# Antibody edits at the hydrophobic face of Csx16

This site on Csx16, a CRISPR-associated protein from Pseudomonadota, poses a problem of mixed chemistry. Its strands present isoleucine, leucine and phenylalanine side chains, with arginines, acidic residues and a helix glutamine around them. An antibody Fv has to cover the nonpolar surface without stranding those polar groups away from water or a partner.

Target sequence: MTIWLVTRHPGAIEWVARQGIQWDKHAAHLDPCEITAGDTVIGSLPINLAAEICNRGARYFNLSLNLPAHLRGRELDAATLTACEARLEEYIVKKVNS

Starting Fv: VH: QVQLVQSGAEVKKPGSSVKVSCKASGGTFTNDAIHWVRQAPGQGLEWIGRILPYSGDTNYNQKFKGRATITADKSTSTAYMELSSLRSEDTAVYYCARKHLIDPRSAEYWGQGTLVTVSS VL: QIQLTQSPSSLSASVGDRVTITCSASSSVVYLYWYQQKPGKAPKAWIYYAEHLASGVPSRFSGSGSGTDYTLTISSLQPEDFATYYCQQEYSGLSTFGGGTKVEIK

All structures and binding outcomes here are computed predictions, with no measurements behind them. Numbering runs sequentially along each chain and follows no antibody scheme.

In the starting design, heavy-chain residues 101 to 105 of CDR-H3 stretch across target Phe61, Ile21, Ile3 and Met1. Light-chain tyrosines meet target Met1, Arg59 and Ile92. Each design is built on and compared with the best so far, called the template.

## Heavy-chain I102F

Predicted binding strength for heavy-chain I102F seems level with the template. Isoleucine rests against target Ile21, Ile42 and Phe61; phenylalanine keeps these and also reaches Ile3 and Thr40. The patch apparently accommodates a ring without rewarding it, and isoleucine stays.

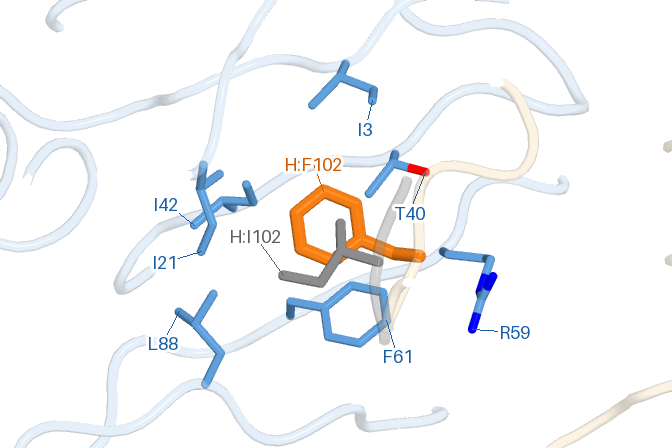
Heavy-chain I102F, with the old side chain gray, the new one orange and target residues including Ile21, Ile42 and Phe61 blue. Throughout, dashed lines are the polar contacts of just the one model drawn; only those that persist from model to model count as bonds in the text.

## Heavy-chain L101W + R105H

Against the template, heavy-chain L101W + R105H likely loses heavily on binding. Heavy-chain Leu101 lies against target Phe61, while Arg105 touches target Met1 and forms a salt bridge with Asp24. The variant cannot be placed reliably. Tryptophan's bulk or the shorter, mostly neutral histidine could be responsible.

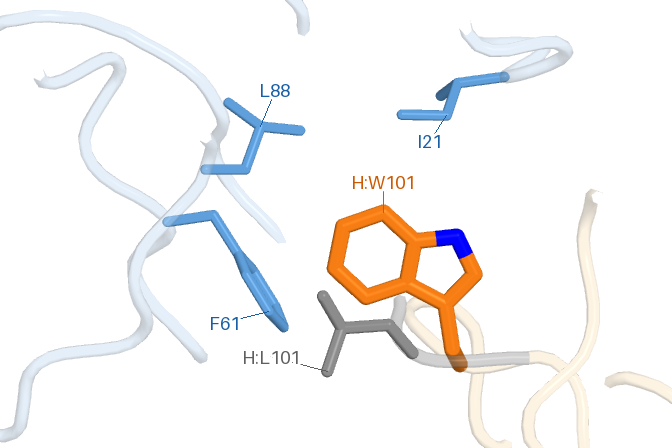
Heavy-chain L101W beside target Ile21, Phe61 and Leu88.

## Heavy-chain I34F + light-chain Y31R

With heavy-chain I34F + light-chain Y31R in place, the binder is predicted to outperform the template, and both edits carry forward. Heavy-chain position 34 has no consistent target contact before or after. The light-chain arginine still leans on target Arg59, but loses tyrosine's hydrogen bond to its backbone and brings like charges together. These contacts do not explain the gain, and neither edit can take sole credit.

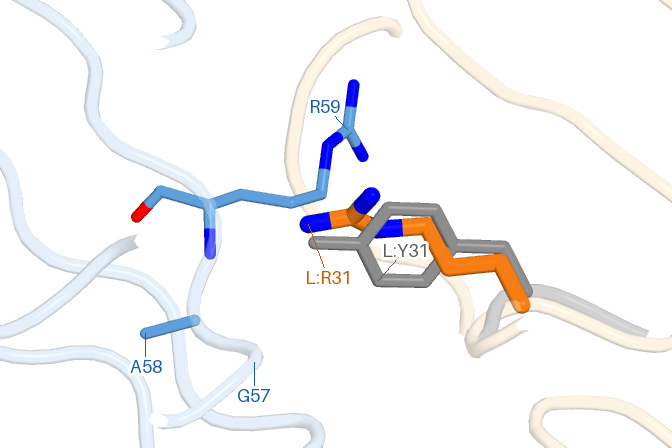
Light-chain Y31R beside target Gly57, Ala58 and Arg59.

## Light-chain H52N

For light-chain H52N, the predicted outcome is essentially unchanged affinity. Histidine only grazes target Met1 and asparagine makes no lasting contact, suggesting that this touch contributes little. The template keeps histidine.

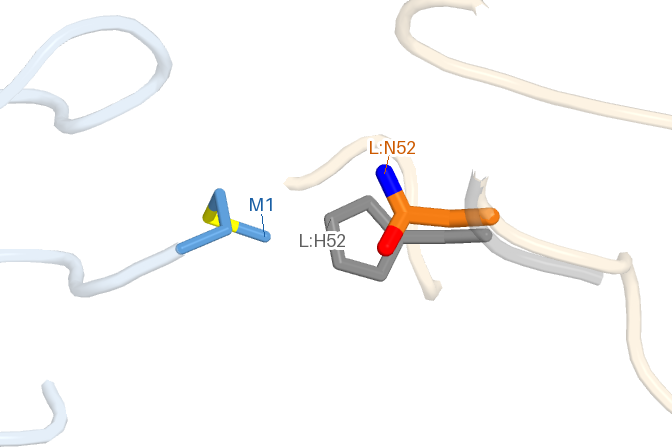
Light-chain H52N near target Met1.

## Heavy-chain D103L + light-chain S92M

Following heavy-chain D103L + light-chain S92M, the Fv is expected to bind much more weakly. In the template, the aspartate contacts target Ile3 and the serine brushes target Ile92. Greasier replacements might seem to suit such neighbors, yet no dependable complex emerges. The aspartate may help shape its loop, though either edit could be at fault.

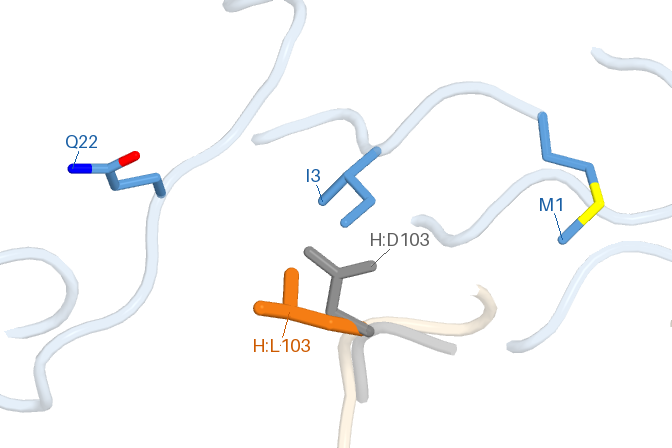
Heavy-chain D103L with target Met1, Ile3 and Gln22.

## Heavy-chain I102R

Modelled binding for heavy-chain I102R seems far weaker than for the template. Isoleucine sits among target Ile21, Ile42 and Phe61, whereas the arginine variant finds no convincing placement. Burying a charge against these nonpolar side chains probably costs too much lost hydration.

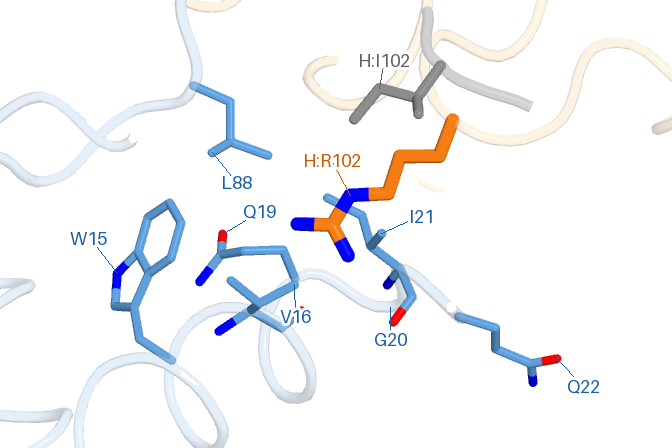
Heavy-chain I102R overlaid on the template's pose, near target Trp15, Gln19 and Ile21.

## Heavy-chain Y54I + I102P

Against the template, heavy-chain Y54I + I102P likely loses by a wide margin. The template's tyrosine hydrogen-bonds to the backbone of target Leu88; isoleucine instead touches target Arg87. Proline retains the hydrophobic contacts of position 102 and adds target Leu88, but neighboring heavy-chain Leu101 loses its backbone hydrogen bond to target Arg59.

Elsewhere, heavy-chain Asn31 trades its bond to the backbone of target Gln19 for one to the side chain, and light-chain Glu90 gains a salt bridge with target Arg59. The lost backbone bonds may outweigh these additions.

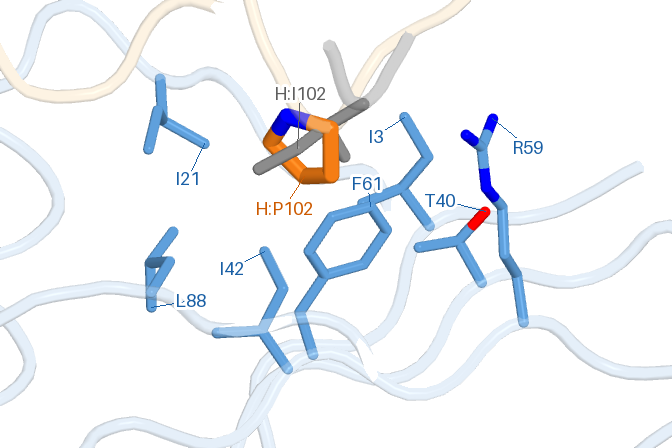
Heavy-chain I102P among target Ile21, Ile42, Phe61 and Leu88.

## Heavy-chain N31Y + light-chain S92R

With heavy-chain N31Y + light-chain S92R, the binder outperforms the template in the predictions and replaces it. Asparagine's hydrogen bond to the backbone of target Gln19 gives way to a tyrosine that lies against Gln19 and Leu88 and bonds to the Leu88 backbone. The light-chain arginine meets target Ile92 more fully than serine does. Tyrosine's ring and hydroxyl plausibly suit this partly polar edge, but the pair does not separate the contributions.

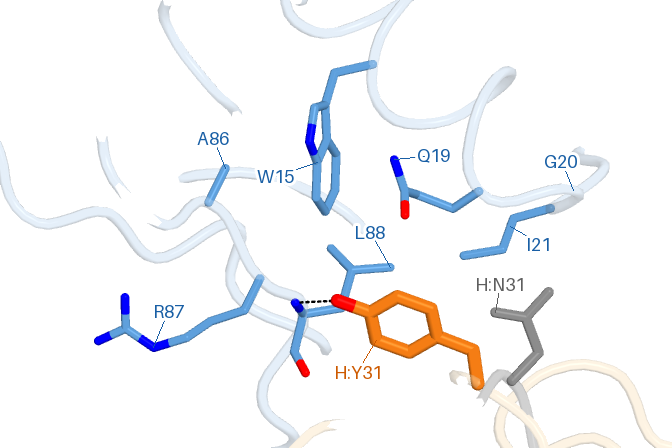
Heavy-chain N31Y with target Gln19, Ile21 and Leu88.

## Heavy-chain I102W + light-chain Y91L

For heavy-chain I102W + light-chain Y91L, the prediction is a large loss of affinity. The template's isoleucine contacts target Ile21 and Phe61, and its tyrosine covers target Ile92. The variant's arrangement is uncertain. Tryptophan may overfill a space that accepts phenylalanine, or the light-chain ring may be missed.

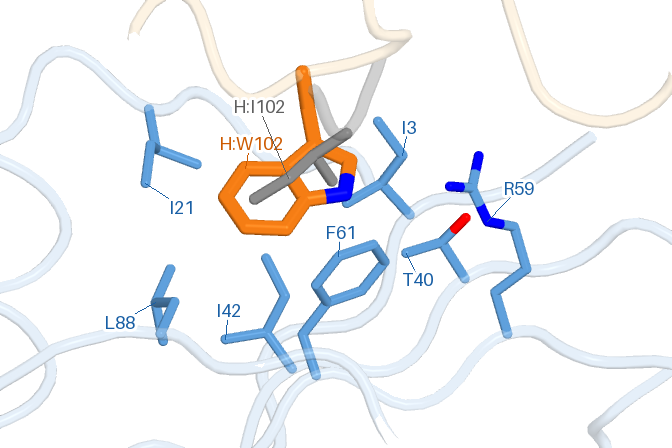
Heavy-chain I102W among target Ile21, Ile42 and Phe61.

## Light-chain R31W

Following light-chain R31W, computed binding is much weaker. Arginine lies along target Arg59 despite their shared charge, while tryptophan leaves no trustworthy pose. Since tyrosine also fits here, the trouble may be the larger, rigid indole and not aromatic character itself.

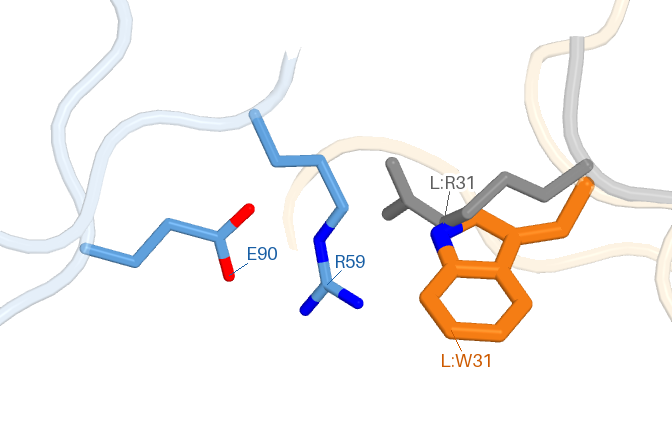
Light-chain R31W overlaid on the template's pose, beside target Arg59 and Glu90.

## Heavy-chain Y31V + P104L

Predicted binding strength for heavy-chain Y31V + P104L seems lower than for the template. Valine only skims target Gln19 and gives up tyrosine's hold on Leu88. Leucine keeps proline's contact with target Met1 and reaches Arg59. Target Met1 also gains a backbone hydrogen bond from heavy-chain Arg105 and contact with light-chain His52. These additions apparently cannot offset losing the tyrosine, proline's rigidity, or both.

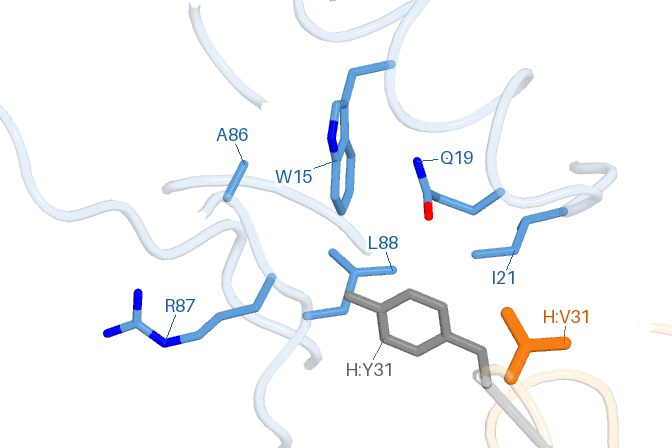
Heavy-chain Y31V near target Gln19 and Leu88.

## Heavy-chain A33S

Against the template, heavy-chain A33S likely ties on binding. Neither side chain engages the target consistently, so the added hydroxyl seems to have little to offer. Alanine is retained.

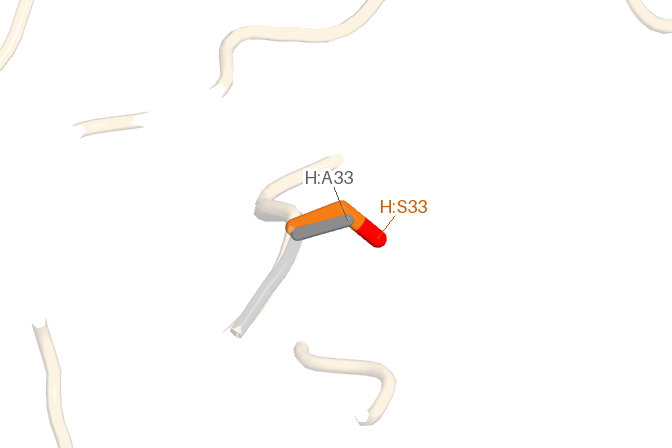
Heavy-chain A33S, with no target residue close enough to draw.

## Heavy-chain T28S + H100W

With heavy-chain T28S + H100W in place, the binder is predicted to fall far short of the template. Threonine lightly touches target Gln19 and histidine has no stable target contact, so direct contacts do not explain why the variant lacks a settled pose. Tryptophan might disturb the adjoining CDR-H3 residues.

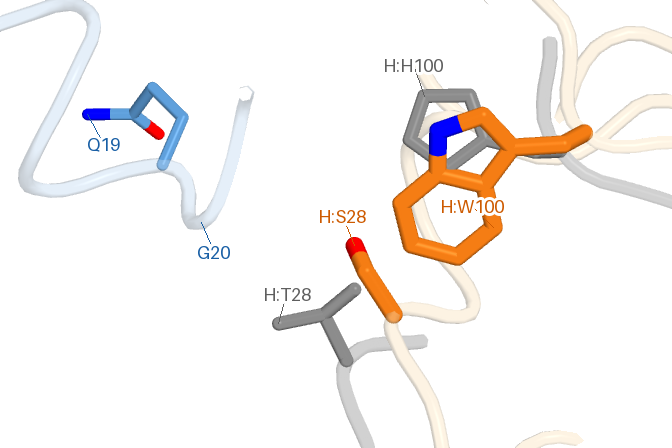
Heavy-chain T28S + H100W with target Gln19 and Gly20.

## Heavy-chain R105Y + light-chain Y48E

For heavy-chain R105Y + light-chain Y48E, the expected outcome is a steep drop in affinity. Both original residues flank target Met1, and the arginine pairs with target Asp24. No reliable geometry is available for the variant, but removing a positive charge and adding a negative one plausibly suits neither that aspartate nor the nonpolar methionine.

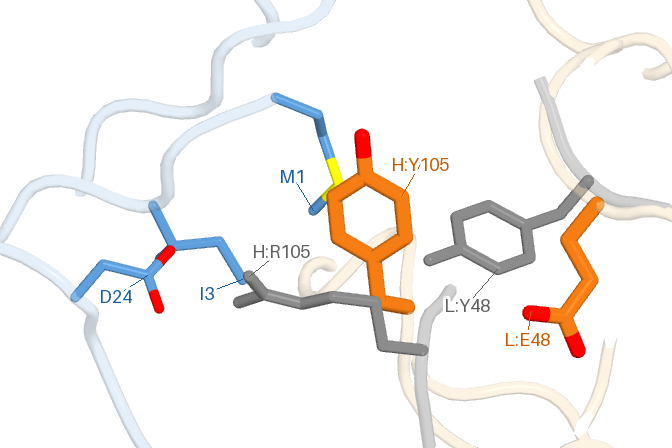
Heavy-chain R105Y + light-chain Y48E overlaid on the template's pose, with target Met1, Ile3 and Asp24.

## Heavy-chain L101I

Following heavy-chain L101I, the Fv is modelled to bind far more weakly. Leucine contacts target Phe61 and hydrogen-bonds through its own backbone to target Arg59. Isoleucine touches target Thr40, Arg59 and Phe61, but in a different pose without that bond. Branching next to the backbone may be incompatible with the template's loop geometry.

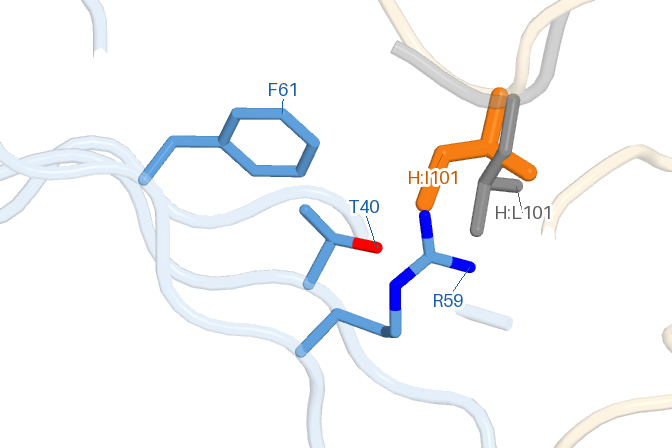
Heavy-chain L101I, with the template overlaid on the new pose, near target Thr40, Arg59 and Phe61.

## Heavy-chain I102L + light-chain R31L

Computed binding strength for heavy-chain I102L + light-chain R31L seems far below the template's. The original isoleucine meets target Ile21 and Phe61, and the arginine meets target Arg59; the variant has no well-defined placement. Leucine preserves the heavy-chain hydrophobicity, so the cause could be its different shape, the loss of the long light-chain arginine, or both.

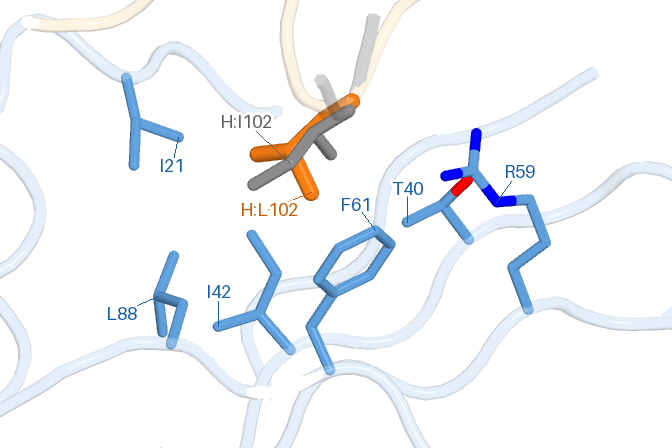
Heavy-chain I102L among target Ile21, Ile42 and Phe61.

## Heavy-chain Y31G

Against the template, heavy-chain Y31G likely loses badly on binding. Glycine makes a backbone-to-backbone hydrogen bond with target Gln19, but cannot replace the ring's contacts with Gln19 and Leu88 or the bond to the Leu88 backbone. This single edit supports a substantial role for tyrosine, although glycine's flexibility may add to the cost.

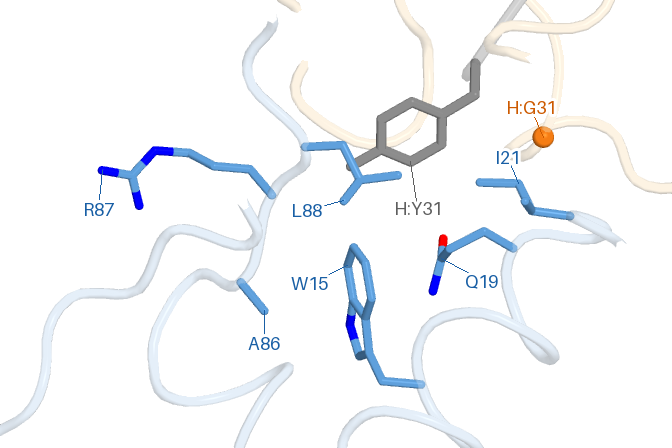
Heavy-chain Y31G near target Gln19, Ile21 and Leu88.

## Light-chain R92G

With light-chain R92G in place, the binder is predicted to outperform the template by a wide margin, and the edit is kept. Arginine presses against target Ile92, which glycine scarcely reaches, so added contact cannot explain the gain. Glycine may relieve crowding or permit a more favorable CDR-L3 backbone. This also suggests that the earlier paired gain owes more to heavy-chain N31Y.

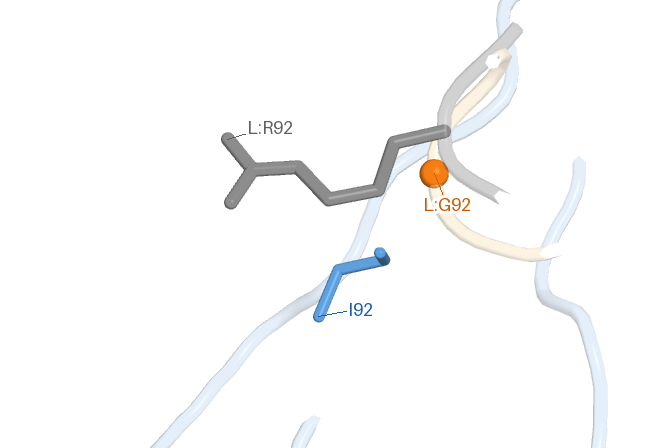
Light-chain R92G beside target Ile92.

## The resulting Fv

The best design overall carries heavy-chain N31Y + I34F and light-chain Y31R + S92G relative to the start. Its predicted binding is far better than the starting design's, and its interface is modelled with confidence.

Final Fv: VH: QVQLVQSGAEVKKPGSSVKVSCKASGGTFTYDAFHWVRQAPGQGLEWIGRILPYSGDTNYNQKFKGRATITADKSTSTAYMELSSLRSEDTAVYYCARKHLIDPRSAEYWGQGTLVTVSS VL: QIQLTQSPSSLSASVGDRVTITCSASSSVVRLYWYQQKPGKAPKAWIYYAEHLASGVPSRFSGSGSGTDYTLTISSLQPEDFATYYCQQEYGGLSTFGGGTKVEIK

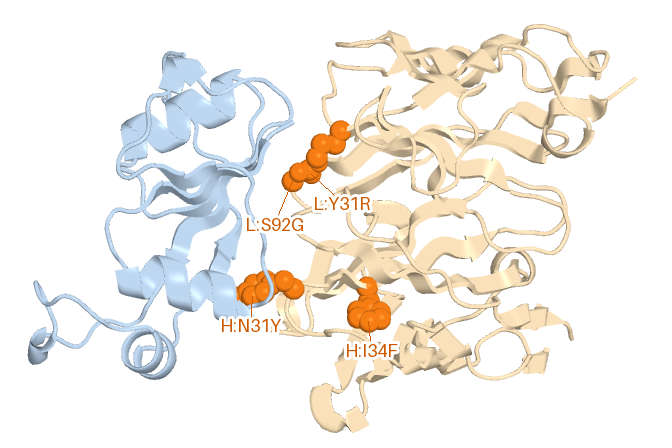
The whole final complex, with the target pale blue, the binder pale orange and side chains that differ from the start as orange spheres.

## What Csx16 wants from a binder

The predictions favor a precisely shaped hydrophobic CDR-H3. Heavy-chain Leu101 covers target Phe61 while its backbone bonds to target Arg59, and even isoleucine substitutes poorly. Heavy-chain position 102 suits isoleucine or phenylalanine against target Ile21 and Phe61. Heavy-chain Asp103, Pro104 and Arg105, with light-chain Tyr48 and Tyr49, cover target Met1 and Ile3 and supply the salt bridge to Asp24, though edits in this group come only in pairs.

At the edges, the predictions favor heavy-chain Tyr31 and Tyr54, both bonding to the backbone of target Leu88, and light-chain Tyr91 against target Ile92 with glycine following it. Light-chain Arg31 is accommodated beside target Arg59, but its benefit is not separated from that of heavy-chain Phe34.

They disfavor arginine at heavy-chain 102, tryptophan at light-chain 31 and removal of the heavy-chain Tyr31 ring. Every design with tryptophan at heavy-chain 100, 101 or 102 also fares poorly, each alongside another edit. On this surface, shape and backbone hydrogen bonds appear to be better guides than extra bulk or extra contact.